Designing a nanobody against a Panagrolaimus BTB domain-containing protein

How can a binder cover greasy helical side chains while also satisfying the polar backbone of a neighbouring strand? That is the problem posed by this site on a BTB domain-containing protein from Panagrolaimus.

Target sequence, possibly a single domain: MSFLSATEKLFESKEDSDVTFIIDRKELHAHQLILINRSSVFKAMIKGPMAPANQIHEISDPKVTFNDFNNFLKFLYTDKCDIRNYEHAEVLLHLN

Starting nanobody: EVQLVESGGGLVQAGGSLRLSCVASGISLEYRLLAWYRQPPGNERDWVATILSIITNYADSVKGRFTVSRDNAKNTLYLQMNSLEPEDTATYYCWDEENKIWGQGTLVTVSS

Numbering is sequential along each chain, without an antibody scheme. All structures and binding outcomes here come from a computational model, not from measurement.

At the start, the binder's CDR2 hydrogen-bonds to target E58 and S60 and lies against hydrophobic residues including V41, M45 and L95, while CDR1 and the framework meet target M50. Each candidate edits the parent sequence, meaning the best nanobody so far.

1. What comes of I51->P/I54->N in CDR2? Binder I51 grazes target S60, while I54 hydrogen-bonds to S60 through its backbone and nestles among target I59, D61, V64, F69, V91 and L95. Prediction: The candidate scores about level with the parent sequence, which is kept. It docks differently, with P51 brushing target L33 and N54 brushing target D16, so the tie says little about what the original site tolerates.

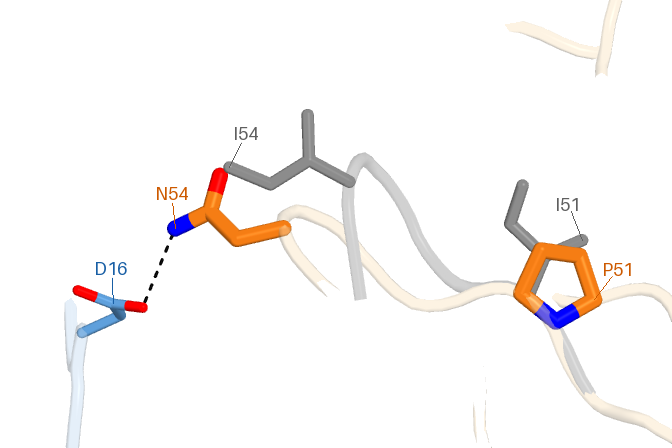
I51->P/I54->N near target D16, with the old binder laid onto the new pose, old side chains gray, new ones orange and target residues blue. The close-ups each come from a single predicted structure, whose polar contacts are dashed; the description keeps to bonds found in a majority of the models.

2. How does Y31->S/I51->Y fare? In CDR1, Y31 rests against target H94 and hydrogen-bonds to it; binder I51 only skims target S60. Prediction: Computed binding goes down, and no reliable pose emerges. Serine may be too short to reach H94, though the bulk added at 51 could also be responsible.

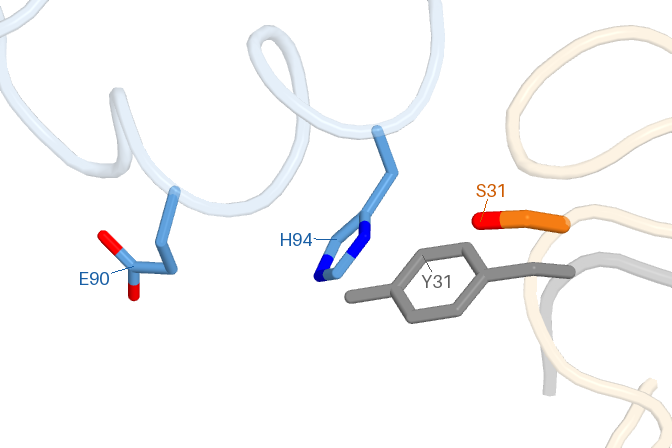
Y31->S beside target E90 and H94.

3. What does L52->E/S53->Y do in CDR2? Binder L52 lies on target V41 and M45, and S53 lightly touches target V41 and L95. Prediction: This is a poorer predicted binder, with uncertain placement. A carboxylate is probably costly on that nonpolar patch, but its effect cannot be separated from the tyrosine's.

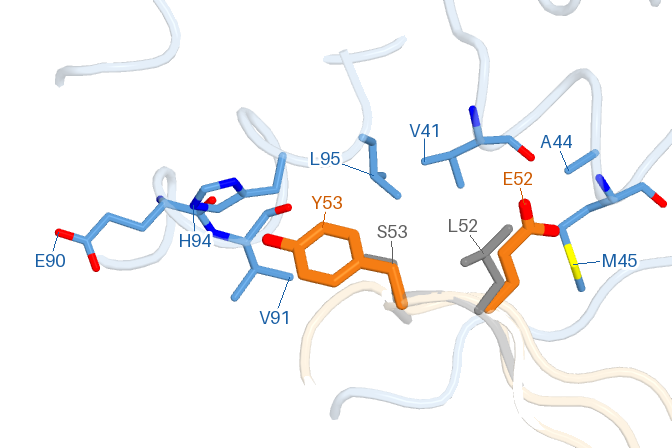
L52->E/S53->Y laid onto the earlier pose, near target V41, M45 and L95.

4. What about L52->H/E97->D? Binder L52 covers target V41 and M45, while E97 in CDR3 just reaches target M50. Prediction: The pair scores above the parent sequence, and both edits carry forward. H52 and D97 keep the same partners, and binder A35 loses contact with target M50. Histidine may suit a partly exposed patch by offering a flat yet polar ring, but the contacts do not explain the gain or assign it to either edit.

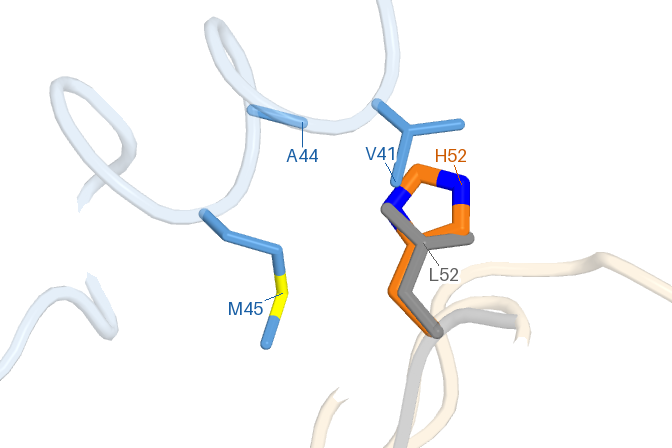
L52->H with target V41, A44 and M45.

5. Does I54->V/D97->Y change anything? Binder I54 sits in the pocket formed by target I59, D61, V64, V91 and L95, and D97 grazes target M50. Prediction: The candidate is inferior by the score and lacks a dependable pose. Valine, one carbon smaller, may underfill the pocket, although Y97 could contribute.

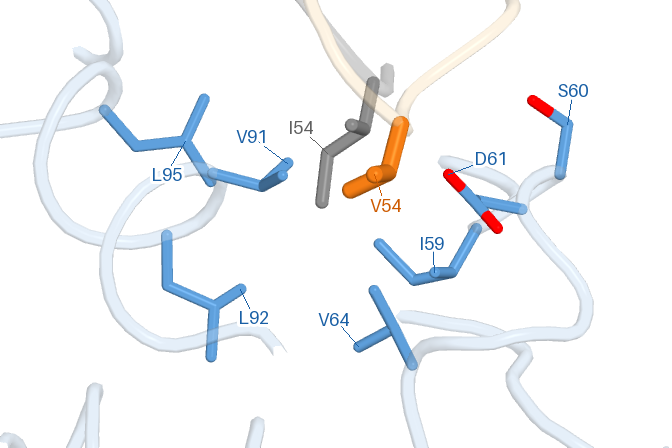
I54->V among target I59, V64, V91 and L95.

6. What follows from L33->I, where the CDR1 leucine leans on target M50? Prediction: Computed binding goes down sharply. The binder cannot be placed with confidence. Since these side chains are isomers, shape is the likely cause: branching next to the backbone may fit badly here.

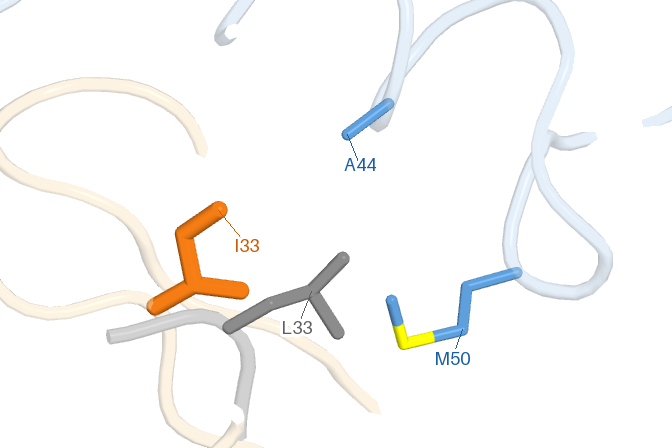
L33->I beside target A44 and M50.

7. How does Y31->G/W95->R compare? Binder Y31 holds target H94 by packing and a hydrogen bond, and W95 in CDR3 has marginal contact with target M50. Prediction: It scores far below the parent sequence, with no trustworthy pose. Glycine removes the ring and arginine brings charge near a methionine; either could be damaging.

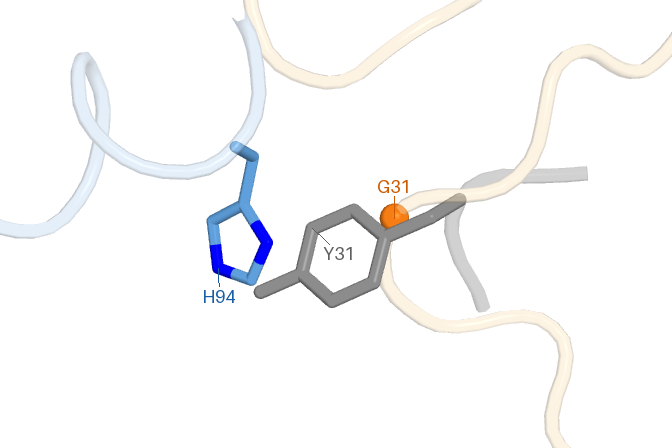
Y31->G next to target H94.

8. What happens with Y31->F/I54->R? Binder Y31 hydrogen-bonds to target H94, and I54 occupies the pocket around target V64 and V91. Prediction: This is a much poorer predicted binder, and its docking is unresolved. Burying arginine among nonpolar groups is plausibly expensive, even with target D61 nearby, and losing the tyrosine hydroxyl may add to the cost.

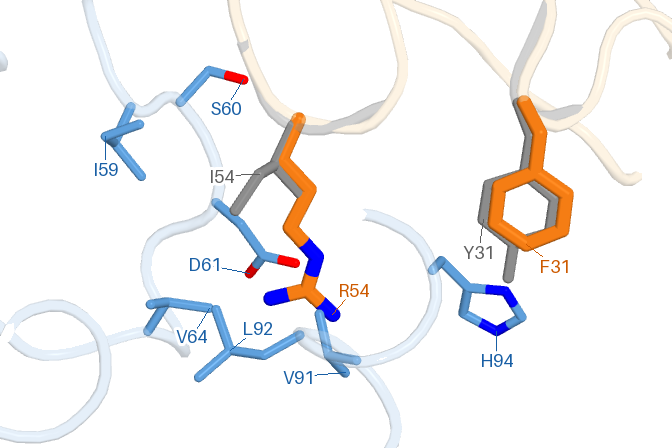
Y31->F/I54->R laid onto the earlier pose, with target D61, V64, V91 and H94.

9. Where does T50->W/W95->Y lead? T50 in CDR2 contacts target M45, while binder W95 skims target M50. Prediction: Computed binding goes down steeply, leaving no credible pose. Tryptophan may be too large for the space beside M45, though the edit at 95 is not tested alone.

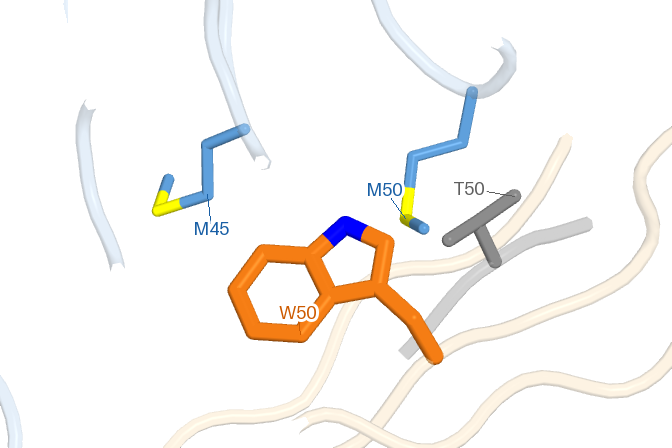
T50->W near target M45 and M50.

10. What is the effect of L33->M on the binder leucine that meets target M50? Prediction: Computed binding is essentially unchanged, and the parent sequence stays. M33 also meets M50. Like leucine and unlike isoleucine, methionine has no branch next to the backbone, which may be why it is tolerated.

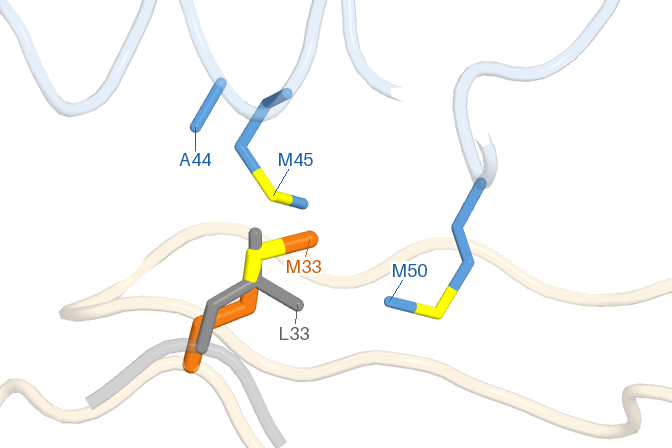
L33->M with target A44, M45 and M50.

11. How about I54->L/Y58->L in CDR2? Binder I54 fills the pocket by target I59 and V64, and Y58 lies along target E58. Prediction: The candidate is markedly inferior by the score, and its contacts cannot be read reliably. The pocket may prefer isoleucine's shape, or E58 may need the tyrosine's broad face.

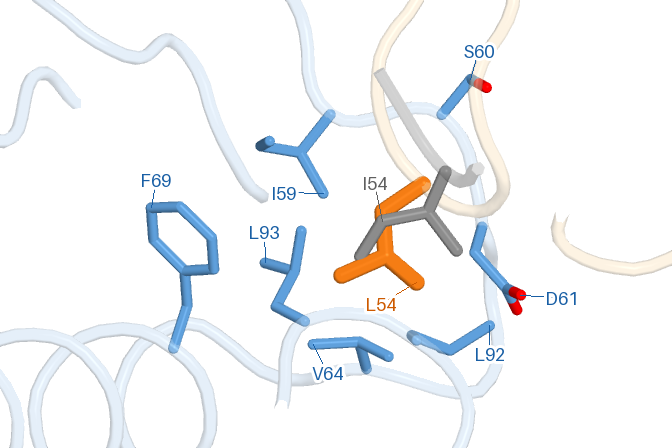
I54->L among target I59, V64 and F69.

12. What if H52->R replaces the binder ring resting on target V41 and M45? Prediction: The edit scores far below the parent sequence and gives no settled pose. Leucine and histidine both fit here, whereas the glutamate and arginine candidates lose ground, suggesting that this patch disfavors a full charge.

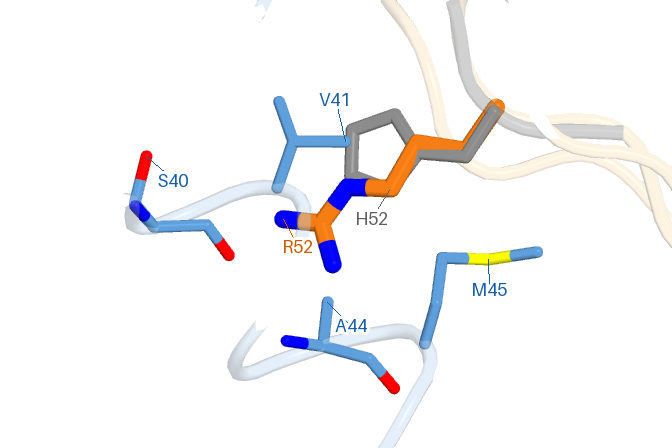
H52->R laid onto the earlier pose, beside target V41, A44 and M45.

13. What results from S53->L/I54->Y? Binder S53 brushes target V41 and L95, and I54 reaches in toward target I59, V64 and V91. Prediction: A far poorer predicted binder results, without a convincing pose. Tyrosine may overfill the pocket, although an effect of L53 cannot be excluded.

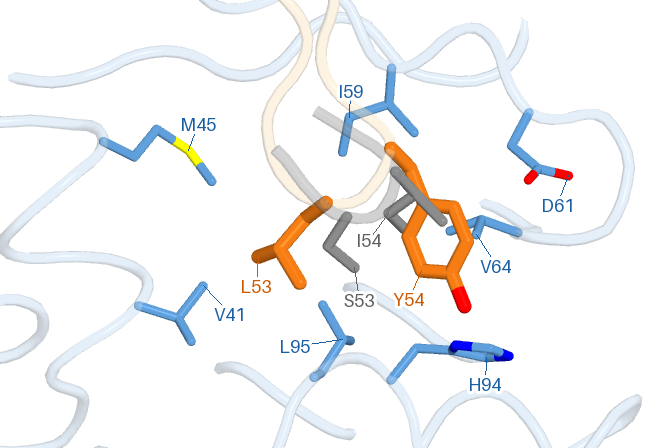
S53->L/I54->Y with target V41, I59, V64 and L95.

14. How does L33->M/T56->A perform? Binder L33 touches target M50, and T56 in CDR2 forms a backbone-to-backbone hydrogen bond with target E58. Prediction: Computed binding goes up, making this the parent sequence. Both contacts persist, while binder S53 settles against target V41 and binder N57 against target M45. Since L33->M alone is neutral, the gain probably depends on T56->A, by itself or with M33. A backbone bond needs no threonine, and alanine may let CDR2 sit closer.

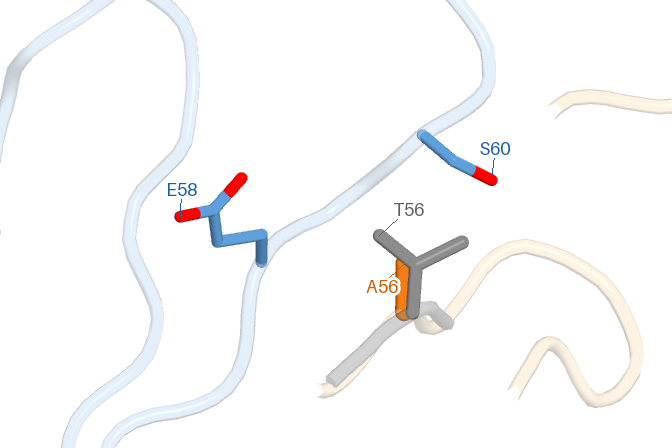
T56->A beside target E58 and S60.

15. What does N57->L bring? This CDR2 asparagine contacts target M45, P52 and H57, and hydrogen-bonds to that histidine. Prediction: The candidate is greatly inferior by the score, and its position on the target is uncertain. Leucine's branched, nonpolar side chain may fit poorly in a tight, partly polar space.

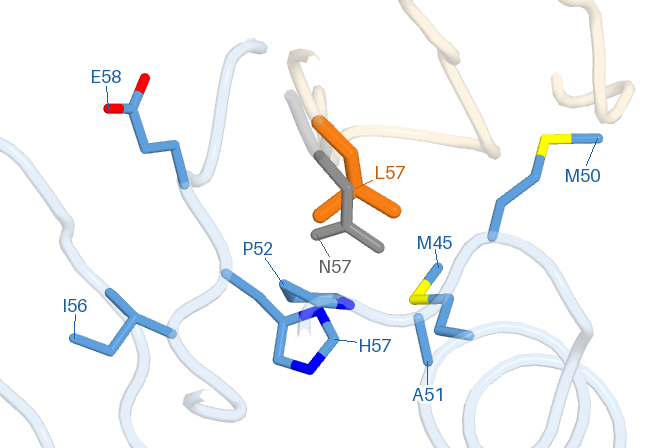
N57->L near target M45, P52 and H57.

16. Does S53->I matter, given that the binder serine now rests on target V41? Prediction: It scores about the same as the parent sequence and is not carried forward. I53 touches target V41, H94 and L95, and binder N57 gains a hydrogen bond to the backbone of target M45. Added contacts evidently need not improve predicted binding.

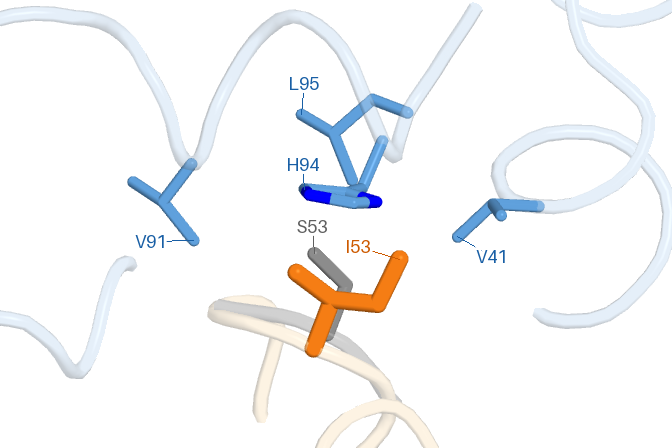
S53->I with target V41, H94 and L95.

17. What becomes of N57->S, which swaps the binder asparagine lying against target M45 and P52 and hydrogen-bonded to target H57? Prediction: This is a better predicted binder and becomes the parent sequence. S57 keeps only the P52 contact. Binder M33 gains target A44 and binder I55 gains target L95, while binder I54 loses target I59. The hydrogen bond thus appears dispensable; given leucine's result, a small polar residue may simply give its neighbours room to settle.

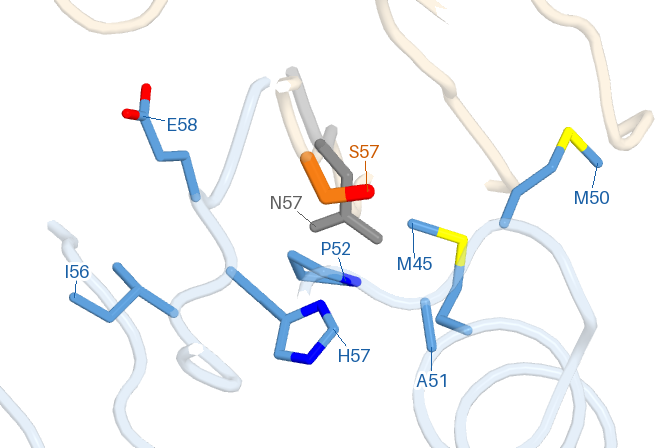
N57->S near target M45, P52 and H57.

18. What does L34->V do at a CDR1 position with no steady target contact? Prediction: Computed binding holds roughly level, and the parent sequence is retained. V34 makes no lasting contact either, probably because this position faces the nanobody's core.

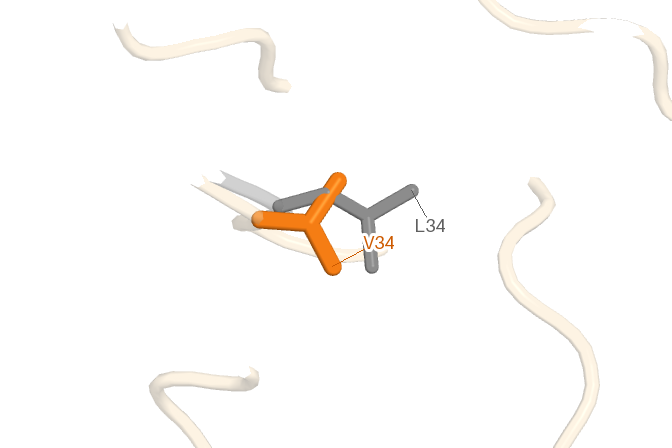
L34->V, with no target residue close enough to draw.

The best design overall is candidate 17, carrying L33->M/L52->H/T56->A/N57->S/E97->D. It is a far better predicted binder than the starting nanobody, and its interface is modelled with moderate confidence.

Final sequence: EVQLVESGGGLVQAGGSLRLSCVASGISLEYRMLAWYRQPPGNERDWVATIHSIIASYADSVKGRFTVSRDNAKNTLYLQMNSLEPEDTATYYCWDDENKIWGQGTLVTVSS

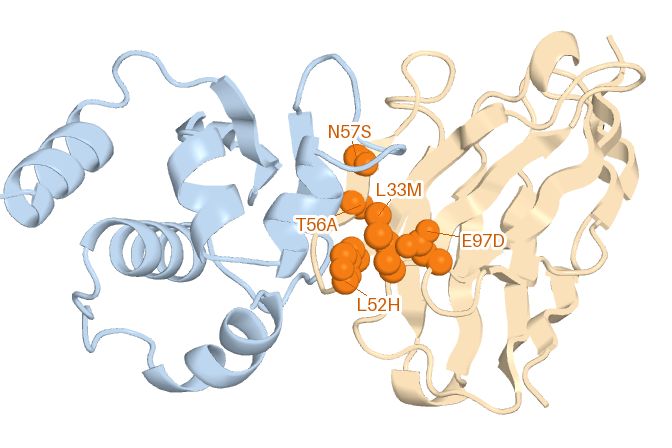
The whole final complex, with the target pale blue, the binder pale orange and side chains that differ from the start as orange spheres.

What does this target want from a binder? The predictions favor a CDR2 whose backbone at 54 and 56 pairs with target S60 and E58, anchored by two isoleucines: I54 against target V64, V91 and L95, and I55 against target F42, M45 and F69. Around these they favor histidine at binder position 52, small residues at 56 and 57, and retaining Y58 over target E58. In CDR1, they favor keeping Y31 on target H94, with leucine or methionine at 33 joining framework Y37 and W47 around target M50.

Single edits argue against isoleucine at binder position 33, arginine at 52 and leucine at 57. Paired edits suggest, less certainly, avoiding glutamate at 52, bulk at 50 and replacement of Y31 or I54. Overall, the predictions reward a close fit of shape more than extra hydrophobic bulk.